The starting design is a 90-residue minibinder against TsaE, a tRNA threonylcarbamoyladenosine biosynthesis protein from Leptotrichiaceae. All structures and outcomes here are computed, and none is measured experimentally.

Target: MTGIKHTKLNFNEINNIIDHIASKISENKEKSICIALIGDLGTGKTAFAKRLLKDLGVCVPVKSPTFTFLIEYTTPSIDIAHFDVYRISNEDSLYEIGYFDYIDAPGLVLIEWADLIPHSLPDNCLFFKIEHDSLDTRYISIYTMKDGEKNYVDIYNYNFN

Starting design: MPETKVRVHFPDPDHGPIVAEVQPFPDDSYADVYLYEIRGGERRKLQRFRLRYNPGKSPEDLAEFVYKQYLERVNSDDPDEEEEIELEFE

Predicted structure:
């Protein structure tokens, strides 16, 4: 199996993956990149976001925008739109927060709770699913979606469009 | 020398979204916050704030505090029309 599907990883391994993703985003900052985070409360989505954004040059504390839906960060290197759609009432509300203006723009769109908006995600979205296992480990799946089917990726050999 | 500028969006069903543009200066424990609304794709200035705050507050914490202060002032009987309002956040 060449992809990462429901794979037990410790936090050092997860952090190495995050750092690799950040490096690939930095090499492709003119592209439109979407990362979709999926996981229950307490699994580590916010920790993922904090590390990724720090690696990309965000020098301020990072929180999930659960009440505001969207926080934008402008750094010298890259523009980042961080969405949390947990509290969204339906996918039509995405238009009201300007979501569709961001998903085709250069830079990073990071979406927490992305499985709540399955019909509104861009085709090039990279999914990162985090499931609880223990104090020091998680089950991780990394995949893209095509025609409703998951394509699990070997993240160290993955290239953003 | 600010390195990261942050925009926090507050949905508003009666208007376009209200946006808090936060420029933190963590070494000096203050931030500049500029509130505006978006109507028809255009920015409309609402209010500018200077905010002192305790370390560890996120830009969203700062923006939410300022947004609530703005709403309270706008809904008062004697709204403040100062160019810049100075605030302290715990």
């Amino acid at each position: 199996m060449t992809g990462i599907k429901h794979t037990k990883l410790n936090f050092n391994e997860i952090n190495n993956i995050i750092d690799h993703i950040a490096s690939k985003i930095s090499e492709n900052k003119e592209k439109s990149i979407c990362i979709a985070l999926i996981g229950d409360l307490g699994t580590g989505k916010t920790a993922f976001a904090k590390r990724l954004l720090k690696d990309l040059g965000v020098c301020v504390p990072v929180k999930s925008p659960t009440f505001t839906f969207l926080i934008e960060y402008t750094t010298p290197s890259i523009d980042i739109a961080h969405f949390d759609v947990y509290r969204i009432s339906n996918e039509d509300s995405l238009y009201e927060i300007g979501y569709f203006d961001y998903i085709d723009a250069p830079g990073l769109v990071l979406i927490e709770w992305a499985d709540l908006i399955p019909h509104s995600l861009p085709d090039n979205c990279l999914f990162f699913k985090i499931e609880h296992d223990s104090l020091d480990t998680r089950y991780i799946s990394i995949y893209t979606m095509k025609d409703g089917e998951k394509n699990y990726v070997d993240i160290y050999n993955y290239n953003f469009n | 020398m600010p390195e990261t500028k942050v925009r926090v969006h507050f949905p508003d069903p009666d208007h376009g979204p209200i946006v808090a543009e936060v420029q933190p200066f963590p070494d000096d424990s203050y931030a500049d916050v500029y509130l505006y609304e978006i109507r028809g794709g255009e920015r409309r200035k609402l209010q500018r704030f200077r905010l002192r705050y305790n370390p560890g507050k996120s830009p969203e914490d700062l923006a939410e505090f300022v947004y609530k202060q703005y709403l309270e002032r706008v809904n008062s009987d004697d709204p403040d029309e100062e160019e810049e309002i100075e605030l302290e956040f715990e």

The binder's first strand pairs with a target strand, with backbone hydrogen bonds from binder Lys5, Arg7 and His9 to target Thr74, Glu72 and Leu70. Binder residues 58 to 61, leading into the first helix, lie against target Val60, Pro61, Lys63, Thr68 and Ile71. Each mutant is made from the best design so far, called the parent.

E60A shortens a binder helix residue that hydrogen-bonds to target Thr68 and packs against Ile71. Versus the parent, the mutant is predicted to bind better. Ala60 rests on target Lys63, which binder Ser58 no longer touches. Holding a carboxylate beside hydrophobic Ile71 may cost more than the hydrogen bond repays. The edit is kept.

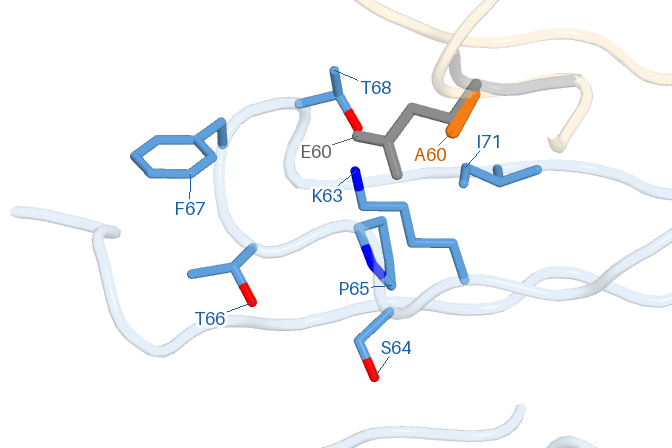
E60A near target Lys63, Thr68 and Ile71, with the old side chain gray, the new one orange and target residues blue. Here and below, any dashes link polar atoms that lie close in one sampled model; only those that persist from model to model count as bonds in the text.

H9L replaces the binder histidine that touches target Leu70 and hydrogen-bonds to Glu72. With this edit, the complex is expected to be less stable. Leu9 keeps the backbone pairing but turns to target Ile97, and binder Thr4 loses its hydrogen bond to target Cys59. Binder Arg7 gains a salt bridge to Glu72, apparently too little to replace the polar ring. The parent stays.

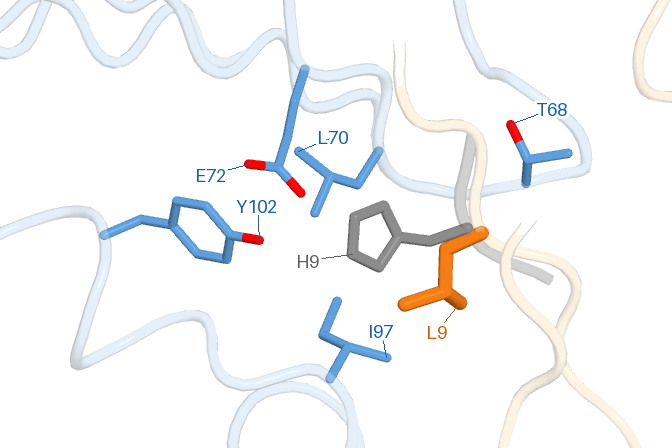
H9L with target Leu70, Glu72 and Ile97.

V8F and A60F enlarge binder Val8, which sits on target Thr68 and Ile71, and Ala60, which sits on Lys63. Computed binding places the mutant far below the parent. Phe8 retains only Ile71, Phe60 reaches Lys63 and Thr68, and binder Ser58 leaves target Pro61. The rings probably crowd this patch, though neither is tested alone. Both are dropped.

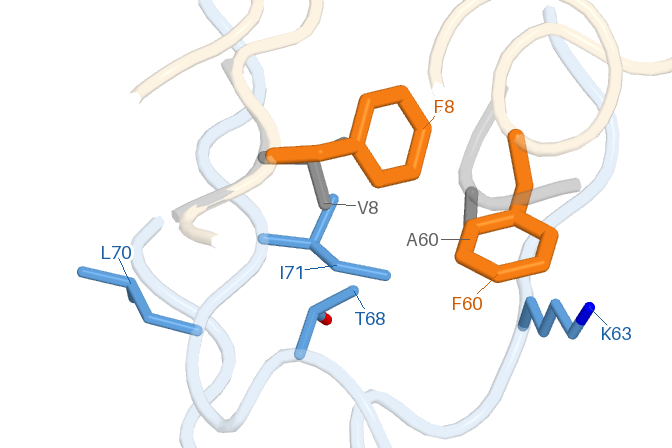
V8F and A60F with target Lys63, Thr68 and Ile71.

E3L changes a binder loop residue that grazes target Thr74, while H9D alters the histidine on Leu70 and Glu72. Predicted affinity stands far below the parent's, and the pair is discarded. The model finds no reliable placement for the binder. Repulsion between Asp9 and target Glu72 is plausible, but Leu3 may contribute.

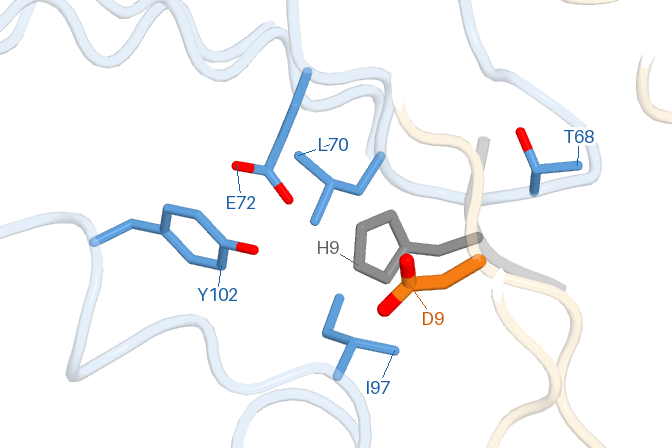
H9D with target Leu70 and Glu72.

G56S and S58A edit the binder loop before the helix, where Gly56 skims target Pro61 and Ser58 packs against it. Against the parent, the mutant is modelled to bind better. Those contacts persist, and binder Arg7 gains a salt bridge to target Glu72. Alanine may suit the nonpolar proline ring, or serine may steady the loop. Both edits carry forward.

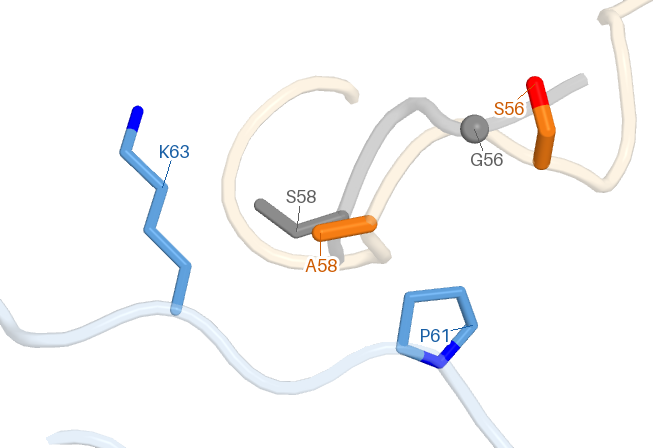
S58A and G56S with target Pro61 and Lys63.

A60E puts glutamate back in place of the binder alanine on target Lys63. The resulting complex is predicted to be less stable. Glu60 regains Thr68 and Ile71, but binder His9 loses its backbone bond to target Leu70 and its packing on Phe69 and Glu72. The longer side chain seems to disturb the strand pairing, and Ala60 stays.

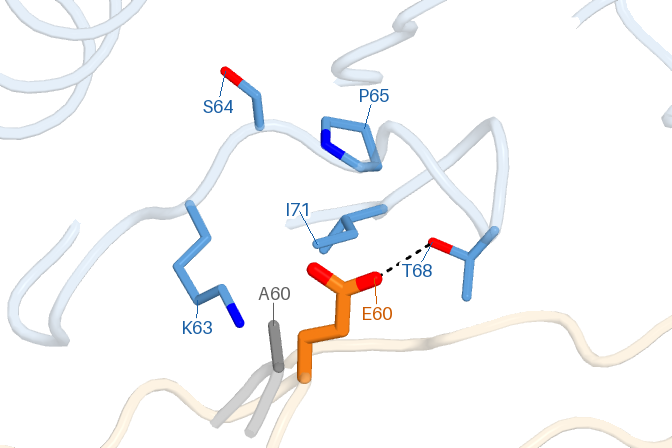
A60E with target Lys63, Thr68 and Ile71.

P11R replaces binder Pro11, which lies on target Phe69, and P17I replaces a second-strand proline that brushes Glu96. The prediction places this mutant above the parent. Arg11 keeps Phe69 and forms a salt bridge with Glu96, while Ile17 meets Phe69 and Ile97. Charge pairing and added hydrophobic cover could each help, and both are kept.

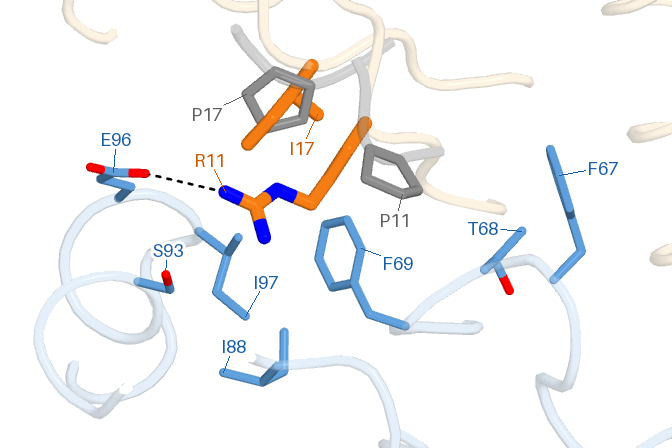
P11R and P17I with target Phe69, Glu96 and Ile97.

D61E lengthens the binder aspartate that packs against target Lys63 and forms a salt bridge with it. Modelled affinity falls below the parent's. Glu61 loses the bridge and hardly reaches the lysine, suggesting that the extra methylene misplaces the charge. Asp61 remains.

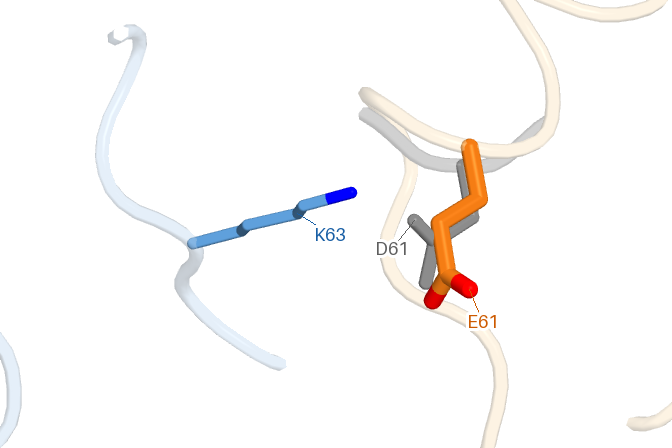
D61E with target Lys63.

R44K alters a residue on the binder's fourth strand with no lasting target contact. The mutant is predicted to bind about as well as the parent. Lys44 is also clear of the target, so a swap that preserves charge presumably matters little. It is not adopted.

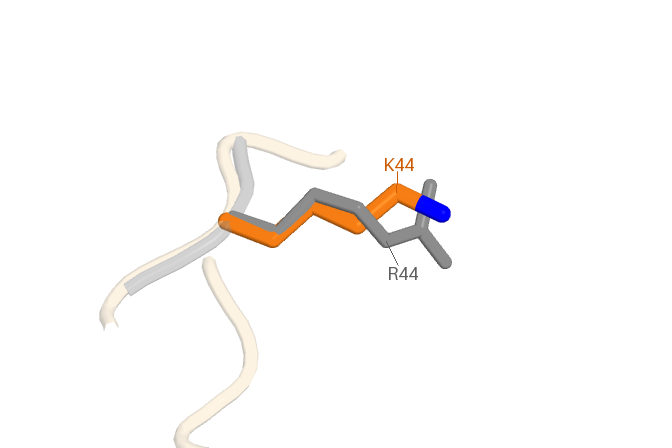
R44K, with no target residue near enough to draw.

K5I changes binder Lys5, whose backbone pairs with target Thr74, and E88T changes a fifth-strand residue away from the interface. With both, the complex is expected to be more stable. The backbone bond holds, Thr88 stays clear of the target, and binder Arg7 loses its salt bridge to Glu72. The contacts do not explain the gain, though β-branched residues may favor the binder's strands. This mutant becomes the parent.

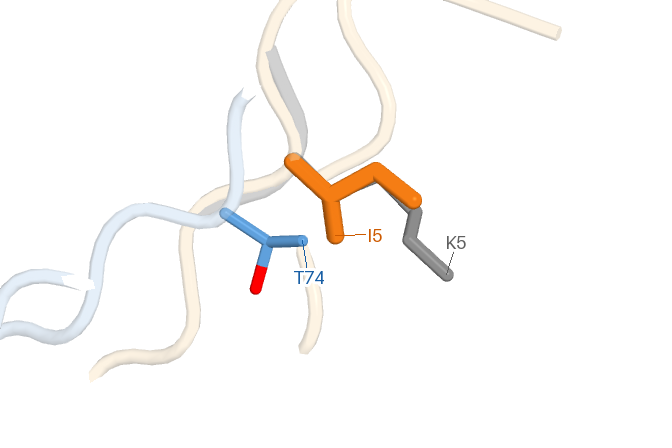
K5I with target Thr74.

V8T adds polarity to the binder position on target Thr68 and Ile71. Calculation puts the mutant roughly level with the parent. Thr8 keeps Thr68 and gives up Ile71, so a similar shape appears sufficient. Val8 is retained.

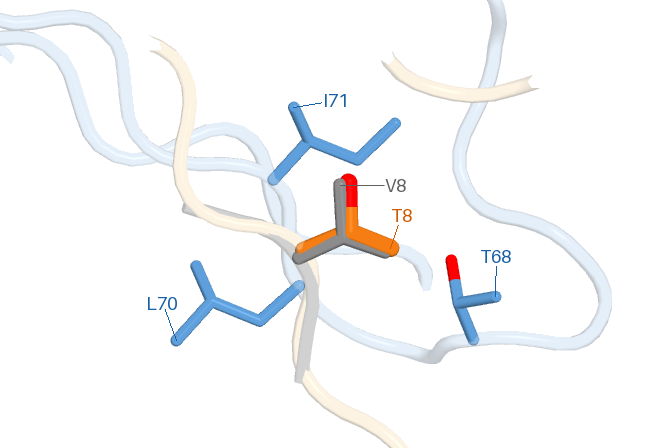
V8T with target Thr68 and Ile71.

I5T edits the binder residue paired with target Thr74, and K57V a loop residue that just reaches Pro61. Predicted affinity stays about level with the parent's. Both contacts are unchanged, and the salt bridge from binder Arg7 to target Glu72 returns. Threonine is also β-branched, which may explain the tolerance at position 5. Neither edit is kept.

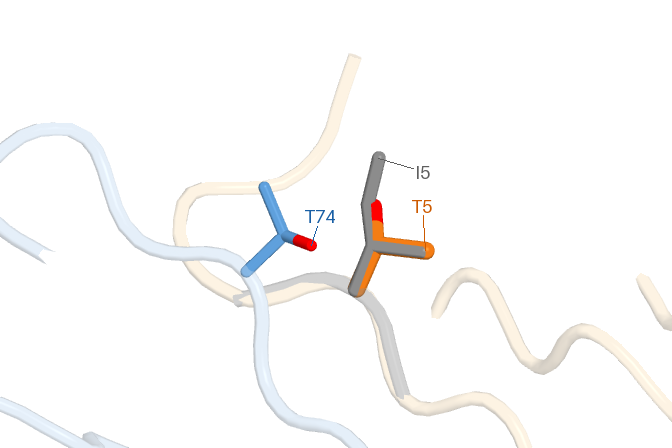
I5T with target Thr74.

E3G removes a binder side chain that skirts target Cys59 and Thr74 to Pro76, while R11L replaces the arginine on Phe69 and Glu96. Compared with the parent, the mutant is predicted to bind worse. Leu11 still covers Phe69 but cannot pair with Glu96, a likely cost, and Gly3 may loosen the loop. Both are dropped.

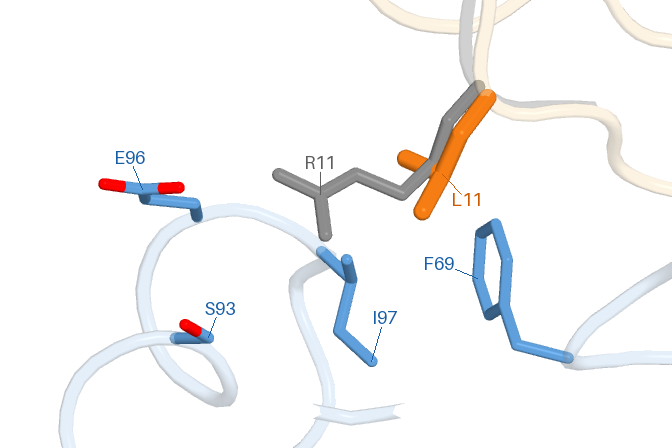
R11L with target Phe69 and Glu96.

E3Y changes the same lightly engaged binder glutamate, and I17M changes Ile17, now only loosely touching target Phe69, Glu96 and Ile97. The modelled complex becomes less stable. Tyr3 gains no firm contact, Met17 settles on Ile97, and binder His9 loses target Phe69. Poorer cover of that ring may be responsible, though the edits are not separated. The parent stands.

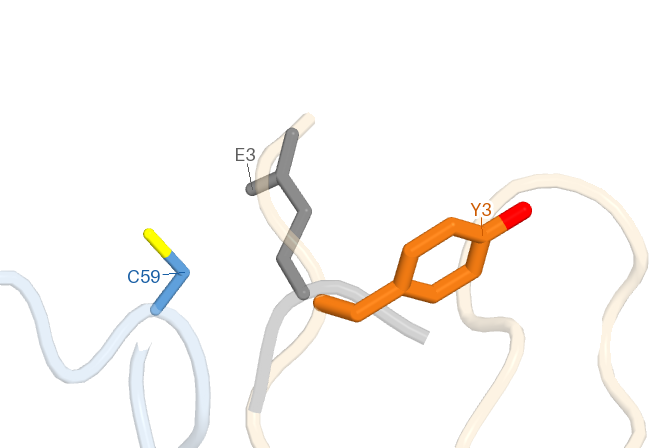
E3Y with target Cys59.

F10L shrinks the binder residue on target Thr68, and R11Y replaces the arginine on Phe69 and Glu96. The computed result places the mutant below the parent. Leu10 and Tyr11 still pack on Thr68 and Phe69, but the salt bridge is gone. That loss is again a likely cause, although Leu10 may share the blame. Neither carries forward.

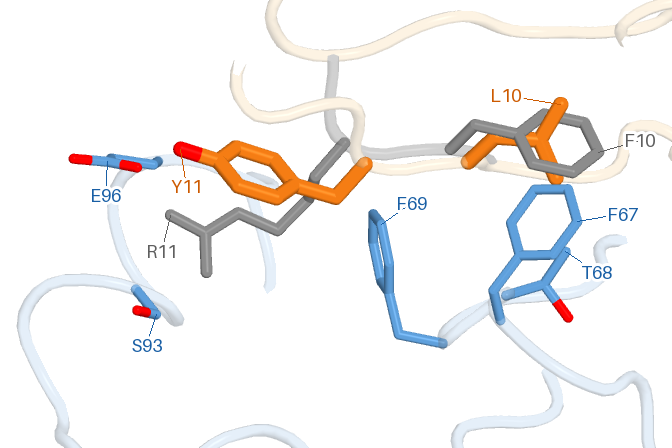
R11Y and F10L with target Thr68, Phe69 and Glu96.

E3I replaces the binder glutamate near target Cys59 and Thr74 to Pro76, and P59A the proline on Val60 and Pro61. Expected affinity stands below the parent's. Ile3 remains peripheral, Ala59 only grazes Pro61, and both it and binder Pro24 lose target Val60. A small hydrophobic cluster seems to come apart, and the pair is dropped.

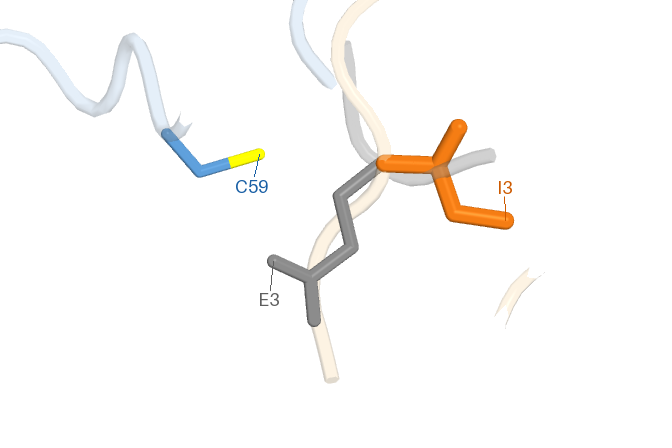
E3I with target Cys59.

The best design overall carries K5I, P11R, P17I, G56S, S58A, E60A and E88T. It is predicted to bind far better than the start, with a confidently modelled interface.

Final design: MPETIVRVHFRDPDHGIIVAEVQPFPDDSYADVYLYEIRGGERRKLQRFRLRYNPSKAPADLAEFVYKQYLERVNSDDPDEEEEIELTFE

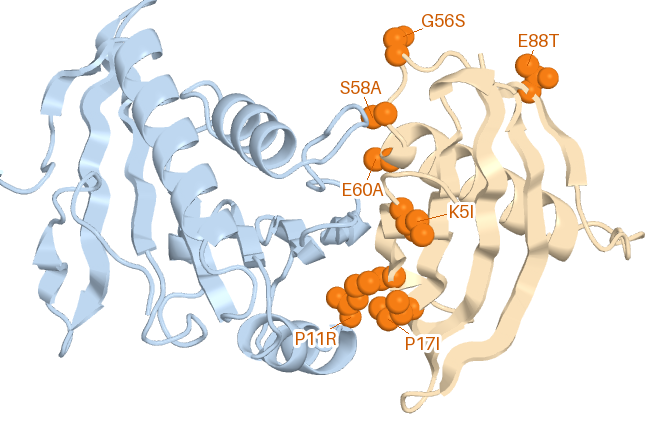
The final complex, with the target pale blue, the binder pale orange and side chains that differ from the start as orange spheres.

For this target, the predictions favor a binder strand paired along Leu70 to Thr74. On that strand they favor a β-branched residue at 5, valine or threonine at 8, and histidine at 9 to hydrogen-bond with target Glu72. Arginine at 11, beside Phe10, covers target Phe69 and reaches Glu96. Binder Thr4, Val6 and Arg7 supply further contacts but are never varied.

Around the helix start, the favored arrangement has binder Ala58 and Pro59 against the nonpolar patch of target Val60 and Pro61, a small residue at 60, and aspartate at 61 for target Lys63. Modelled binding argues against glutamate at 60 or 61 and leucine at 9. On the weaker evidence of paired edits, it also argues against aspartate at 9, aromatic rings at both 8 and 60, and giving up Arg11 or Pro59.